The target was the ribonuclease P protein component from Mesonia.

Target sequence: MKKTLGKDQRLKSKTAIKALFENGETQKKFPLRMVYKPAFKKDQEAPKIMVSVPKRNFKLAVDRNRIKRQIREAYRLQKDQVKLHKNYNILFIFLGNRKQTSTTISKAMQQLLIEFNKKV

Starting nanobody (VHH), numbered sequentially along the chain: QVQLVESGGGLVQTGDSLRLSCAASGRGVSRLFMGWFRQAPGKERELVAAITPDDEDKYYADFAKGRFTISRDNAKNMLYLRMSSLKPEDTAVYYCAANPLNAIHSPGKLKIYWGQGTQVTVSS

This is the structural model for those sequences.
Amino acid sequence: MKKTLGKDQRLKSKTAIKALFENGETQKKFPLRMVYKPAFKKDQEAPKIMVSVPKRNFKLAVDRNRIKRQIREAYRLQKDQVKLHKNYNILFIFLGNRKQTSTTISKAMQQLLIEFNKKV
Amino acid sequence: QVQLVESGGGLVQTGDSLRLSCAASGRGVSRLFMGWFRQAPGKERELVAAITPDDEDKYYADFAKGRFTISRDNAKNMLYLRMSSLKPEDTAVYYCAANPLNAIHSPGKLKIYWGQGTQVTVSS
Repeated sequence: MKKTLGKDQRLKSKTAIKALFENGETQKKFPLRMVYKPAFKKDQEAPKIMVSVPKRNFKLAVDRNRIKRQIREAYRLQKDQVKLHKNYNILFIFLGNRKQTSTTISKAMQQLLIEFNKKV
Repeated sequence: QVQLVESGGGLVQTGDSLRLSCAASGRGVSRLFMGWFRQAPGKERELVAAITPDDEDKYYADFAKGRFTISRDNAKNMLYLRMSSLKPEDTAVYYCAANPLNAIHSPGKLKIYWGQGTQVTVSS
């Protein structure tokens, strides 16, 4: 099982930003929000993801980047444990106003991916 | 509830500059993921520019790169689009749009707020 998150699985910022203004689906499991929309291109081998940590909750870039890494790591380790539909673009947004443990983020990620798989 | 009111549109000549403004009011306006869309007659609405809540990312459509600048003044709850080197092809109704991402316990579809739009007409 491949547990990497290569650039073919990273969502380009243009596509992630557009997903916020389309009729996409959203689910929440604190401290994460998941926004997803069917991908237009049919050449995807896996879902493409982007991670956002709102600056208004964390003024220091180092803190935002640490949280982004925690979210990406949780996704990287769990994406192949569930059968994810390949033709989706996914945006994860951090909702917390304070740092969270990797365990807390991983639990939220697990619940989001399971629920995503049920709906798609 | 978020309300968006655009202003600054008008009739200008090719090569002119124009600044559009969007006043945001309501609960949570400082946390908005915001953007500008445009719709020309007979065309679908298209994203022009957007700014993420963390201010780390700005998006510009290919036709806007190098000519348009999106900016935000959080103290005044204002979103701006500065347009320069305007072309007749830029003629459209321009819309302010926002997504208040802080609804912690609201699963479902995204809620997008739209302004009424402001007309920009660029003559030859």

All structures and binding effects here were computed rather than measured, so experiments might show something different.

The first mutant, Glu56→Asn in the nanobody's CDR2, was predicted to impair binding relative to the starting design, which served as the template. Glu56 had formed salt bridges with target Arg64 and Lys68, and the mutant could not be placed reliably on the target. Asparagine is shorter and uncharged, so it probably could not pair with this basic patch in the same way.

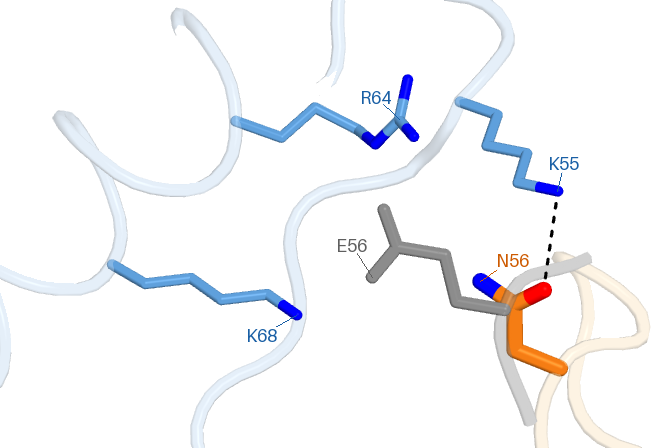
Glu56→Asn near target Lys55, Arg64 and Lys68, with the old side chain in gray, the new one in orange and the target's residues in blue. Throughout, dashed lines are the polar contacts of just the one model drawn; only those that persist from model to model count as bonds in the text.

Asp54→Asn, in the same loop, was computed to be unfavorable. Asp54 had rested against target Lys55 and made a salt bridge with target Lys68, whereas the mutant's binding position was uncertain. Because asparagine keeps nearly the shape of aspartate, the result suggested that the negative charge itself mattered.

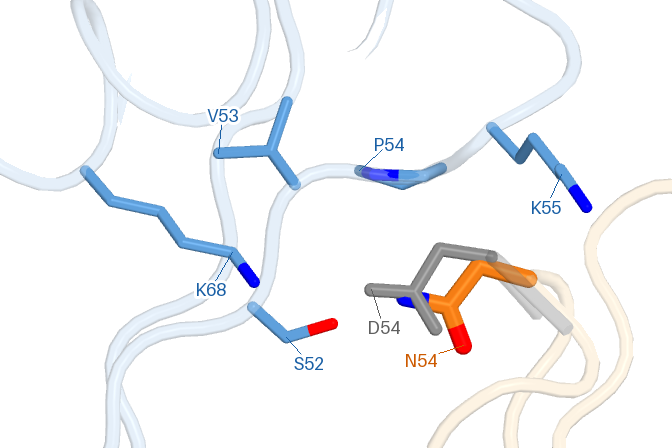
Asp54→Asn beside target Ser52, Val53, Pro54, Lys55 and Lys68.

With Lys109→Asn in CDR3, the nanobody was less likely to bind, by the model. Lys109 had lain along target Glu25 and paired with its charge. No dependable complex emerged for the mutant, but a short, neutral amide plausibly lacked the reach or the positive charge suited to this polar, acidic stretch of the target.

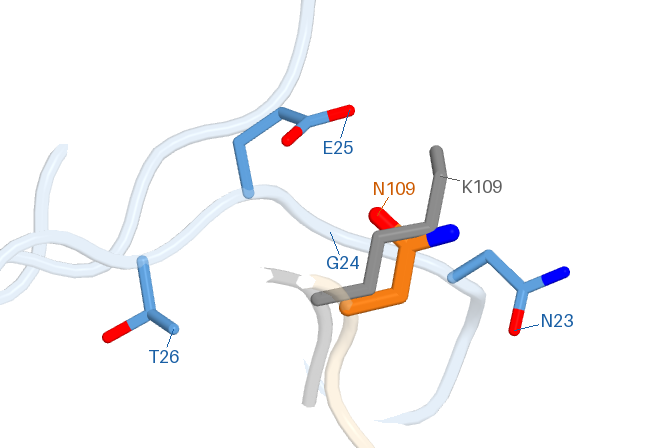
Lys109→Asn with target Asn23, Gly24, Glu25 and Thr26.

The CDR3 mutant Ser106→Phe was predicted to bind more weakly. Ser106 had only grazed target Thr26 and Arg33, and the mutant's placement was too uncertain to assign new contacts. A bulky ring may have crowded this edge of the interface or altered the loop, though the contacts did not settle the cause.

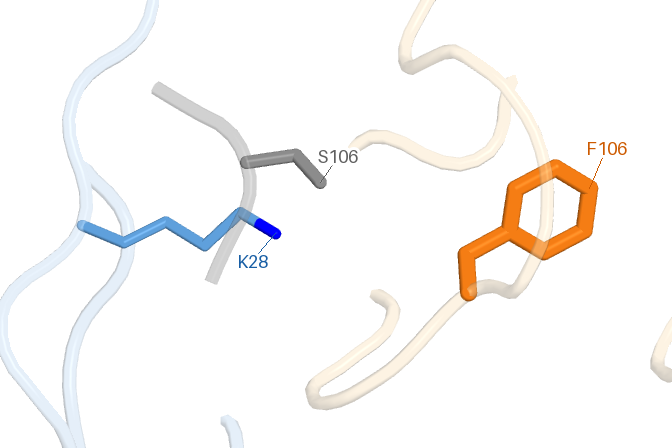
Ser106→Phe near target Lys28, with the mutant laid onto the earlier design's pose.

Arg31→Ser in CDR1 was predicted to boost binding greatly, and this mutant became the template. Arg31 had brushed target Arg56, while Ser31 made no lasting contact with the target. Elsewhere in the binder, Leu47 gained packing against target Phe21, Asp54 a hydrogen bond to target Ser52, and Asp57 a contact with target Met50, although Ile112 lost its contact with target Phe21. Removing a positive charge next to a target arginine may have relieved repulsion and let the neighboring loops settle better. On that reading, a substitution could help without making any contact of its own.

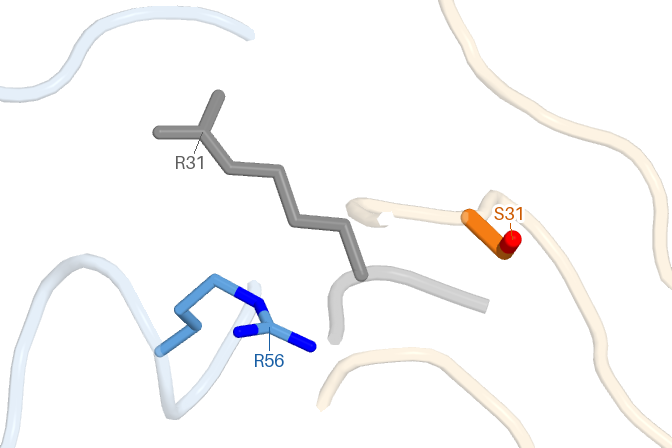
Arg31→Ser next to target Arg56.

The CDR1 pair Phe33→Leu/Gly35→Leu was computed to be strongly unfavorable. Binder Phe33 had covered a hydrophobic patch made of target Ile17, Leu20, Phe21 and Leu91, with binder Gly35 just reaching target Phe21. The mutant had no well-defined binding position. Leucine may have covered the patch less fully than the ring, or found no room where glycine had been, but the two effects could not be separated.

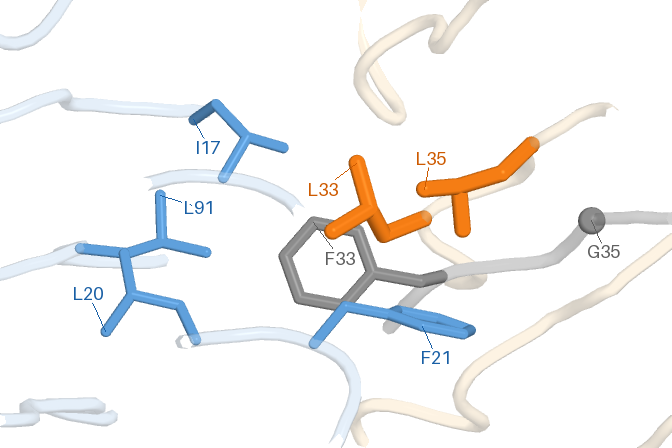
Phe33→Leu/Gly35→Leu with target Ile17, Leu20, Phe21 and Leu91.

On its own, Phe33→Tyr was predicted to diminish binding. The tyrosine kept the contacts with target Leu20 and Phe21 and added a hydrogen bond to target Ser52, but gave up target Ile17 and Leu91. Binder Asp54 lost its own hydrogen bond to that serine, and binder Leu47 came off target Phe21, while binder Leu110 and Ile112 picked up target Leu20 and Phe21, respectively. The hydroxyl seemed to draw the ring off part of the hydrophobic patch in exchange for a polar partner that was already engaged.

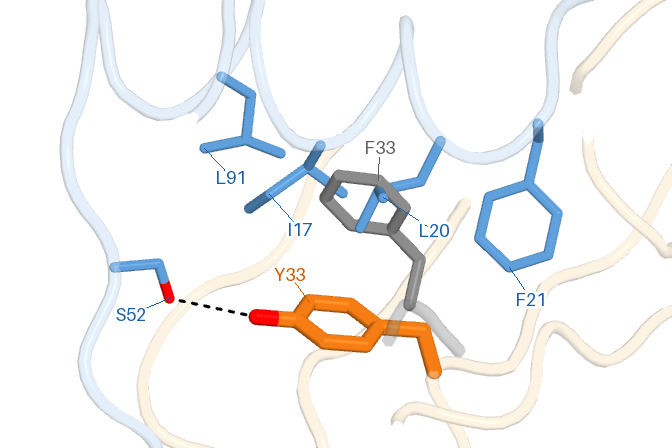
Phe33→Tyr among target Ile17, Leu20, Phe21, Ser52 and Leu91.

By the model, Tyr59→Gln/Leu110→Met, spanning CDR2 and CDR3, was less likely to bind than the template. Gln59 still met target Lys14 and Ile17 but no longer Lys18. Met110 kept leucine's packing against target Gly24, Thr26 and Val35, yet lost the backbone hydrogen bond with Gly24. The salt bridge from binder Lys109 to target Glu25 and the hydrogen bond from binder Asp54 to target Ser52 also disappeared. New contacts from binder Leu101 and Pro107 apparently did not compensate, and neither substitution could be blamed alone.

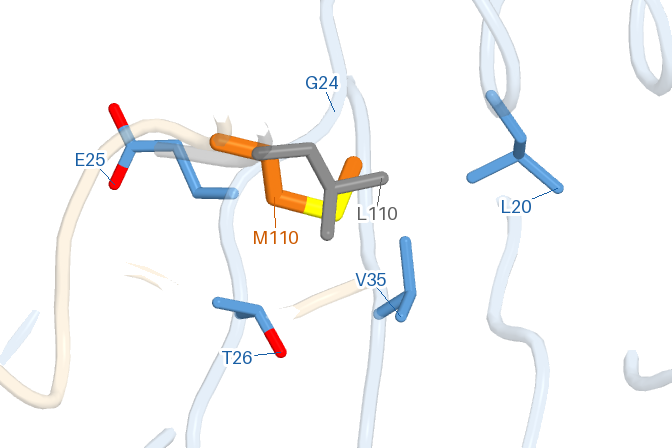
Leu110→Met with target Leu20, Gly24, Glu25, Thr26 and Val35.

Phe33→Val/Pro53→Arg, in CDR1 and CDR2, was predicted to bind much more weakly. Val33 reached only Leu20 and Phe21 of the target's hydrophobic patch. Pro53 had sat against target Pro54 and shared a backbone hydrogen bond with target Lys55, whereas Arg53 found no stable partner. The nanobody shifted on the target, and its Asp54 traded the salt bridge with target Lys68 for one with target Arg56. Reduced hydrophobic cover and a new positive charge beside a basic surface could both have contributed.

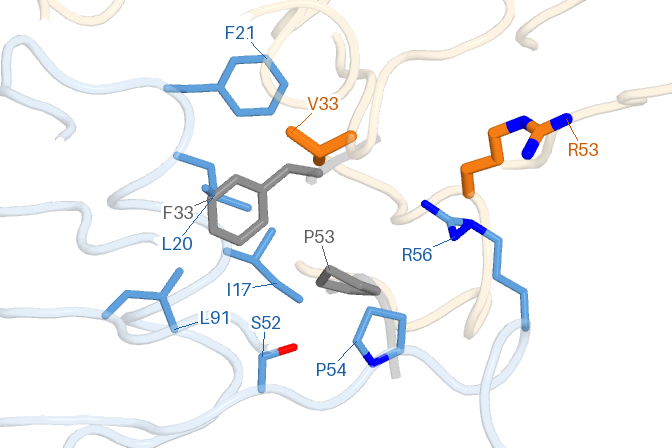
Phe33→Val/Pro53→Arg with target Ile17, Leu20, Phe21, Pro54, Arg56 and Leu91.

Val29→Pro/Tyr59→Val, also in CDR1 and CDR2, left predicted binding essentially unchanged, and the template was retained. Val29 had made only a glancing contact with target Arg56, and Pro29 held none consistently. Val59 stayed against target Lys14 and Ile17 while losing Lys18. Position 59 therefore appeared not to require an aromatic ring, at least alongside Pro29.

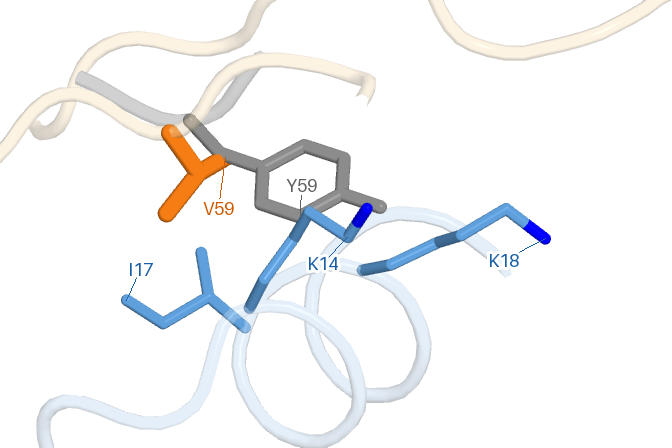
Tyr59→Val beside target Lys14, Ile17 and Lys18.

Asp54→Tyr/Pro107→Met, in CDR2 and CDR3, was predicted to impair binding severely. Asp54 had hydrogen-bonded to target Ser52 and paired with target Lys68, and Pro107 had leaned on target Lys119. The mutant could not be positioned with confidence. Losing the acid was a plausible cause, though replacing the proline may have added to it.

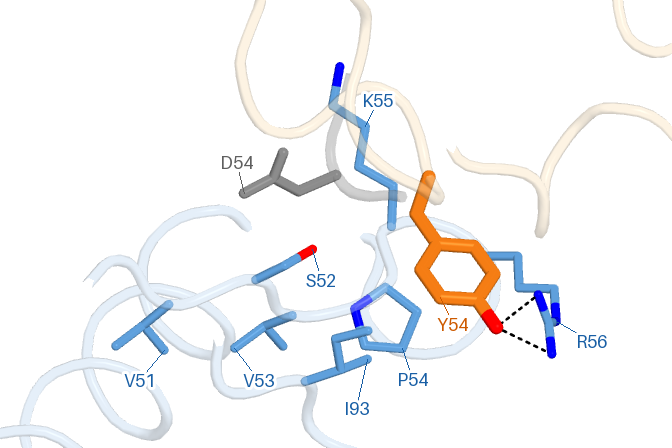
Asp54→Tyr near target Ser52, Val53, Pro54, Lys55 and Ile93.

Asp54→Ser/Leu110→Phe, in the same two loops, was computed to be highly unfavorable, again with no trustworthy complex. Serine could not replace the salt bridge to target Lys68, and phenylalanine may have been too large for leucine's place against target Gly24, Thr26 and Val35. Their separate shares remained unknown, and neither was carried forward.

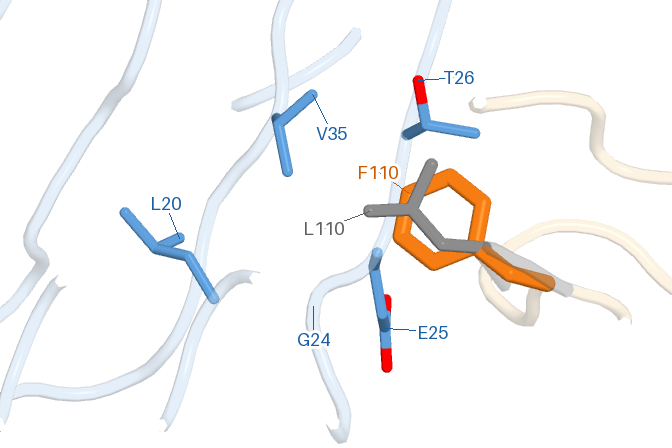
Leu110→Phe with target Leu20, Gly24, Glu25, Thr26 and Val35.

Asp57→Tyr/Lys109→Arg, in CDR2 and CDR3, was predicted to improve binding, and both substitutions joined Ser31 in the template. Asp57 had touched target Met50, while Tyr57 lay against both Met50 and Ile17 of the target, nonpolar neighbors that generally suit a ring better than a carboxylate. Arg109 exchanged lysine's salt bridge with target Glu25 for packing and a hydrogen bond with target Asn23. Binder Leu101 also gained packing against target Arg33, and binder Leu110 lost its packing against target Gly24. Either substitution, or both, could have supplied the gain.

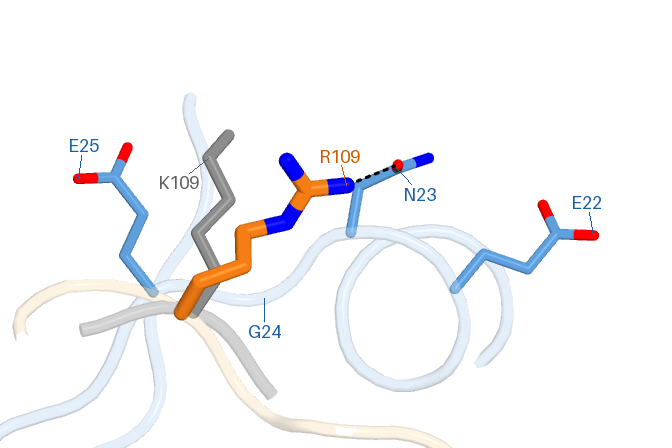
Lys109→Arg beside target Glu22, Asn23, Gly24 and Glu25.

Thr52→Met in CDR2 was predicted to diminish binding sharply. Thr52 had skimmed target Ile17 and Ser52, while Met52 reached target Met50 and Leu91. However, binder Asp54 lost its backbone hydrogen bond to target Ser52, binder Arg109 lost its bond to target Asn23, and binder Lys65 came near the like-charged target Lys14. The longer side chain may have gained packing by wedging the rest of the interface out of place.

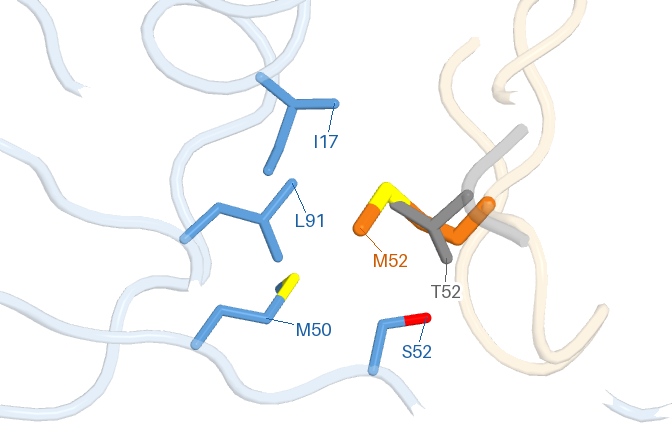
Thr52→Met among target Ile17, Met50, Ser52 and Leu91.

The CDR2 mutant Asp55→Gly was far less likely to bind, by the model. Asp55 had packed and formed a salt bridge with target Lys55, and glycine kept neither interaction. Binder Phe37, Ala97 and Arg109 also lost contacts with target Glu22, Phe21 and Asn23, respectively. The missing charge, perhaps together with a more flexible loop, probably unsettled the fit.

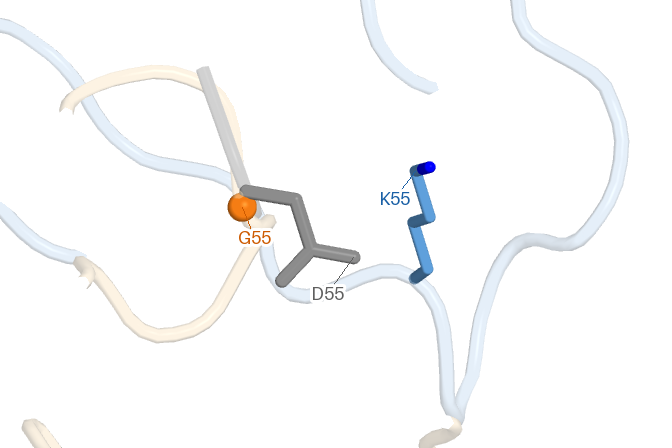
Asp55→Gly next to target Lys55.

Leu110→Glu in CDR3 was predicted to bind far more weakly. Leu110 had rested on target Thr26 and Val35 and shared a backbone hydrogen bond with target Gly24, whereas Glu110 had no persistent contact. Binder Phe37, Ala97 and Leu101 lost packing as well. A carboxylate is costly to bury, which likely made it a poor match for this partly nonpolar site.

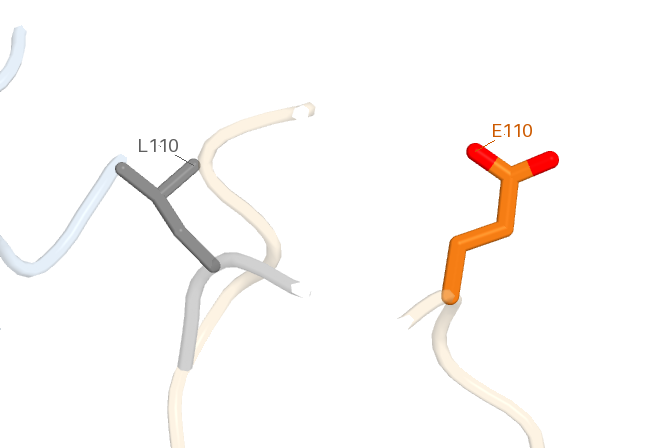
Leu110→Glu with the earlier binder laid onto the mutant's pose and no target residues drawn.

The best design overall was Arg31→Ser/Asp57→Tyr/Lys109→Arg. It was predicted to bind much more tightly than the starting nanobody, with moderate confidence in the modelled interface.

Final sequence: QVQLVESGGGLVQTGDSLRLSCAASGRGVSSLFMGWFRQAPGKERELVAAITPDDEYKYYADFAKGRFTISRDNAKNMLYLRMSSLKPEDTAVYYCAANPLNAIHSPGRLKIYWGQGTQVTVSS

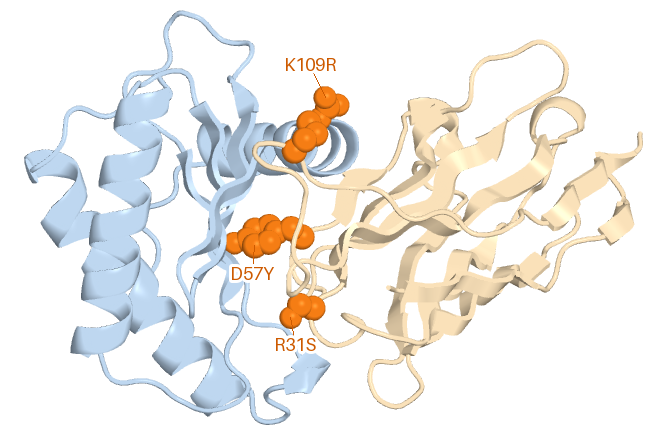
The final complex, with the target in pale blue, the binder in pale orange and the side chains that differ from the start as orange spheres.

The predictions favored a binder with an acidic CDR2, whose Asp54, Asp55 and Glu56 met target Lys55 and Lys68, and with a small neutral residue rather than arginine at position 31. They favored Phe33 on the target's hydrophobic patch of Ile17, Leu20, Phe21 and Leu91, which binder Phe37, Leu47 and Tyr57 also touched. In CDR3, they favored a long basic side chain at 109 and leucine at 110, with its backbone hydrogen-bonded to target Gly24. Positions 29 and 59 appeared more tolerant. The changes to avoid, by the model, were neutralizing the acids at 54 to 56, adding bulk at 52 or 106, adding a hydroxyl to Phe33 or possibly shrinking it, and placing a negative charge at 110.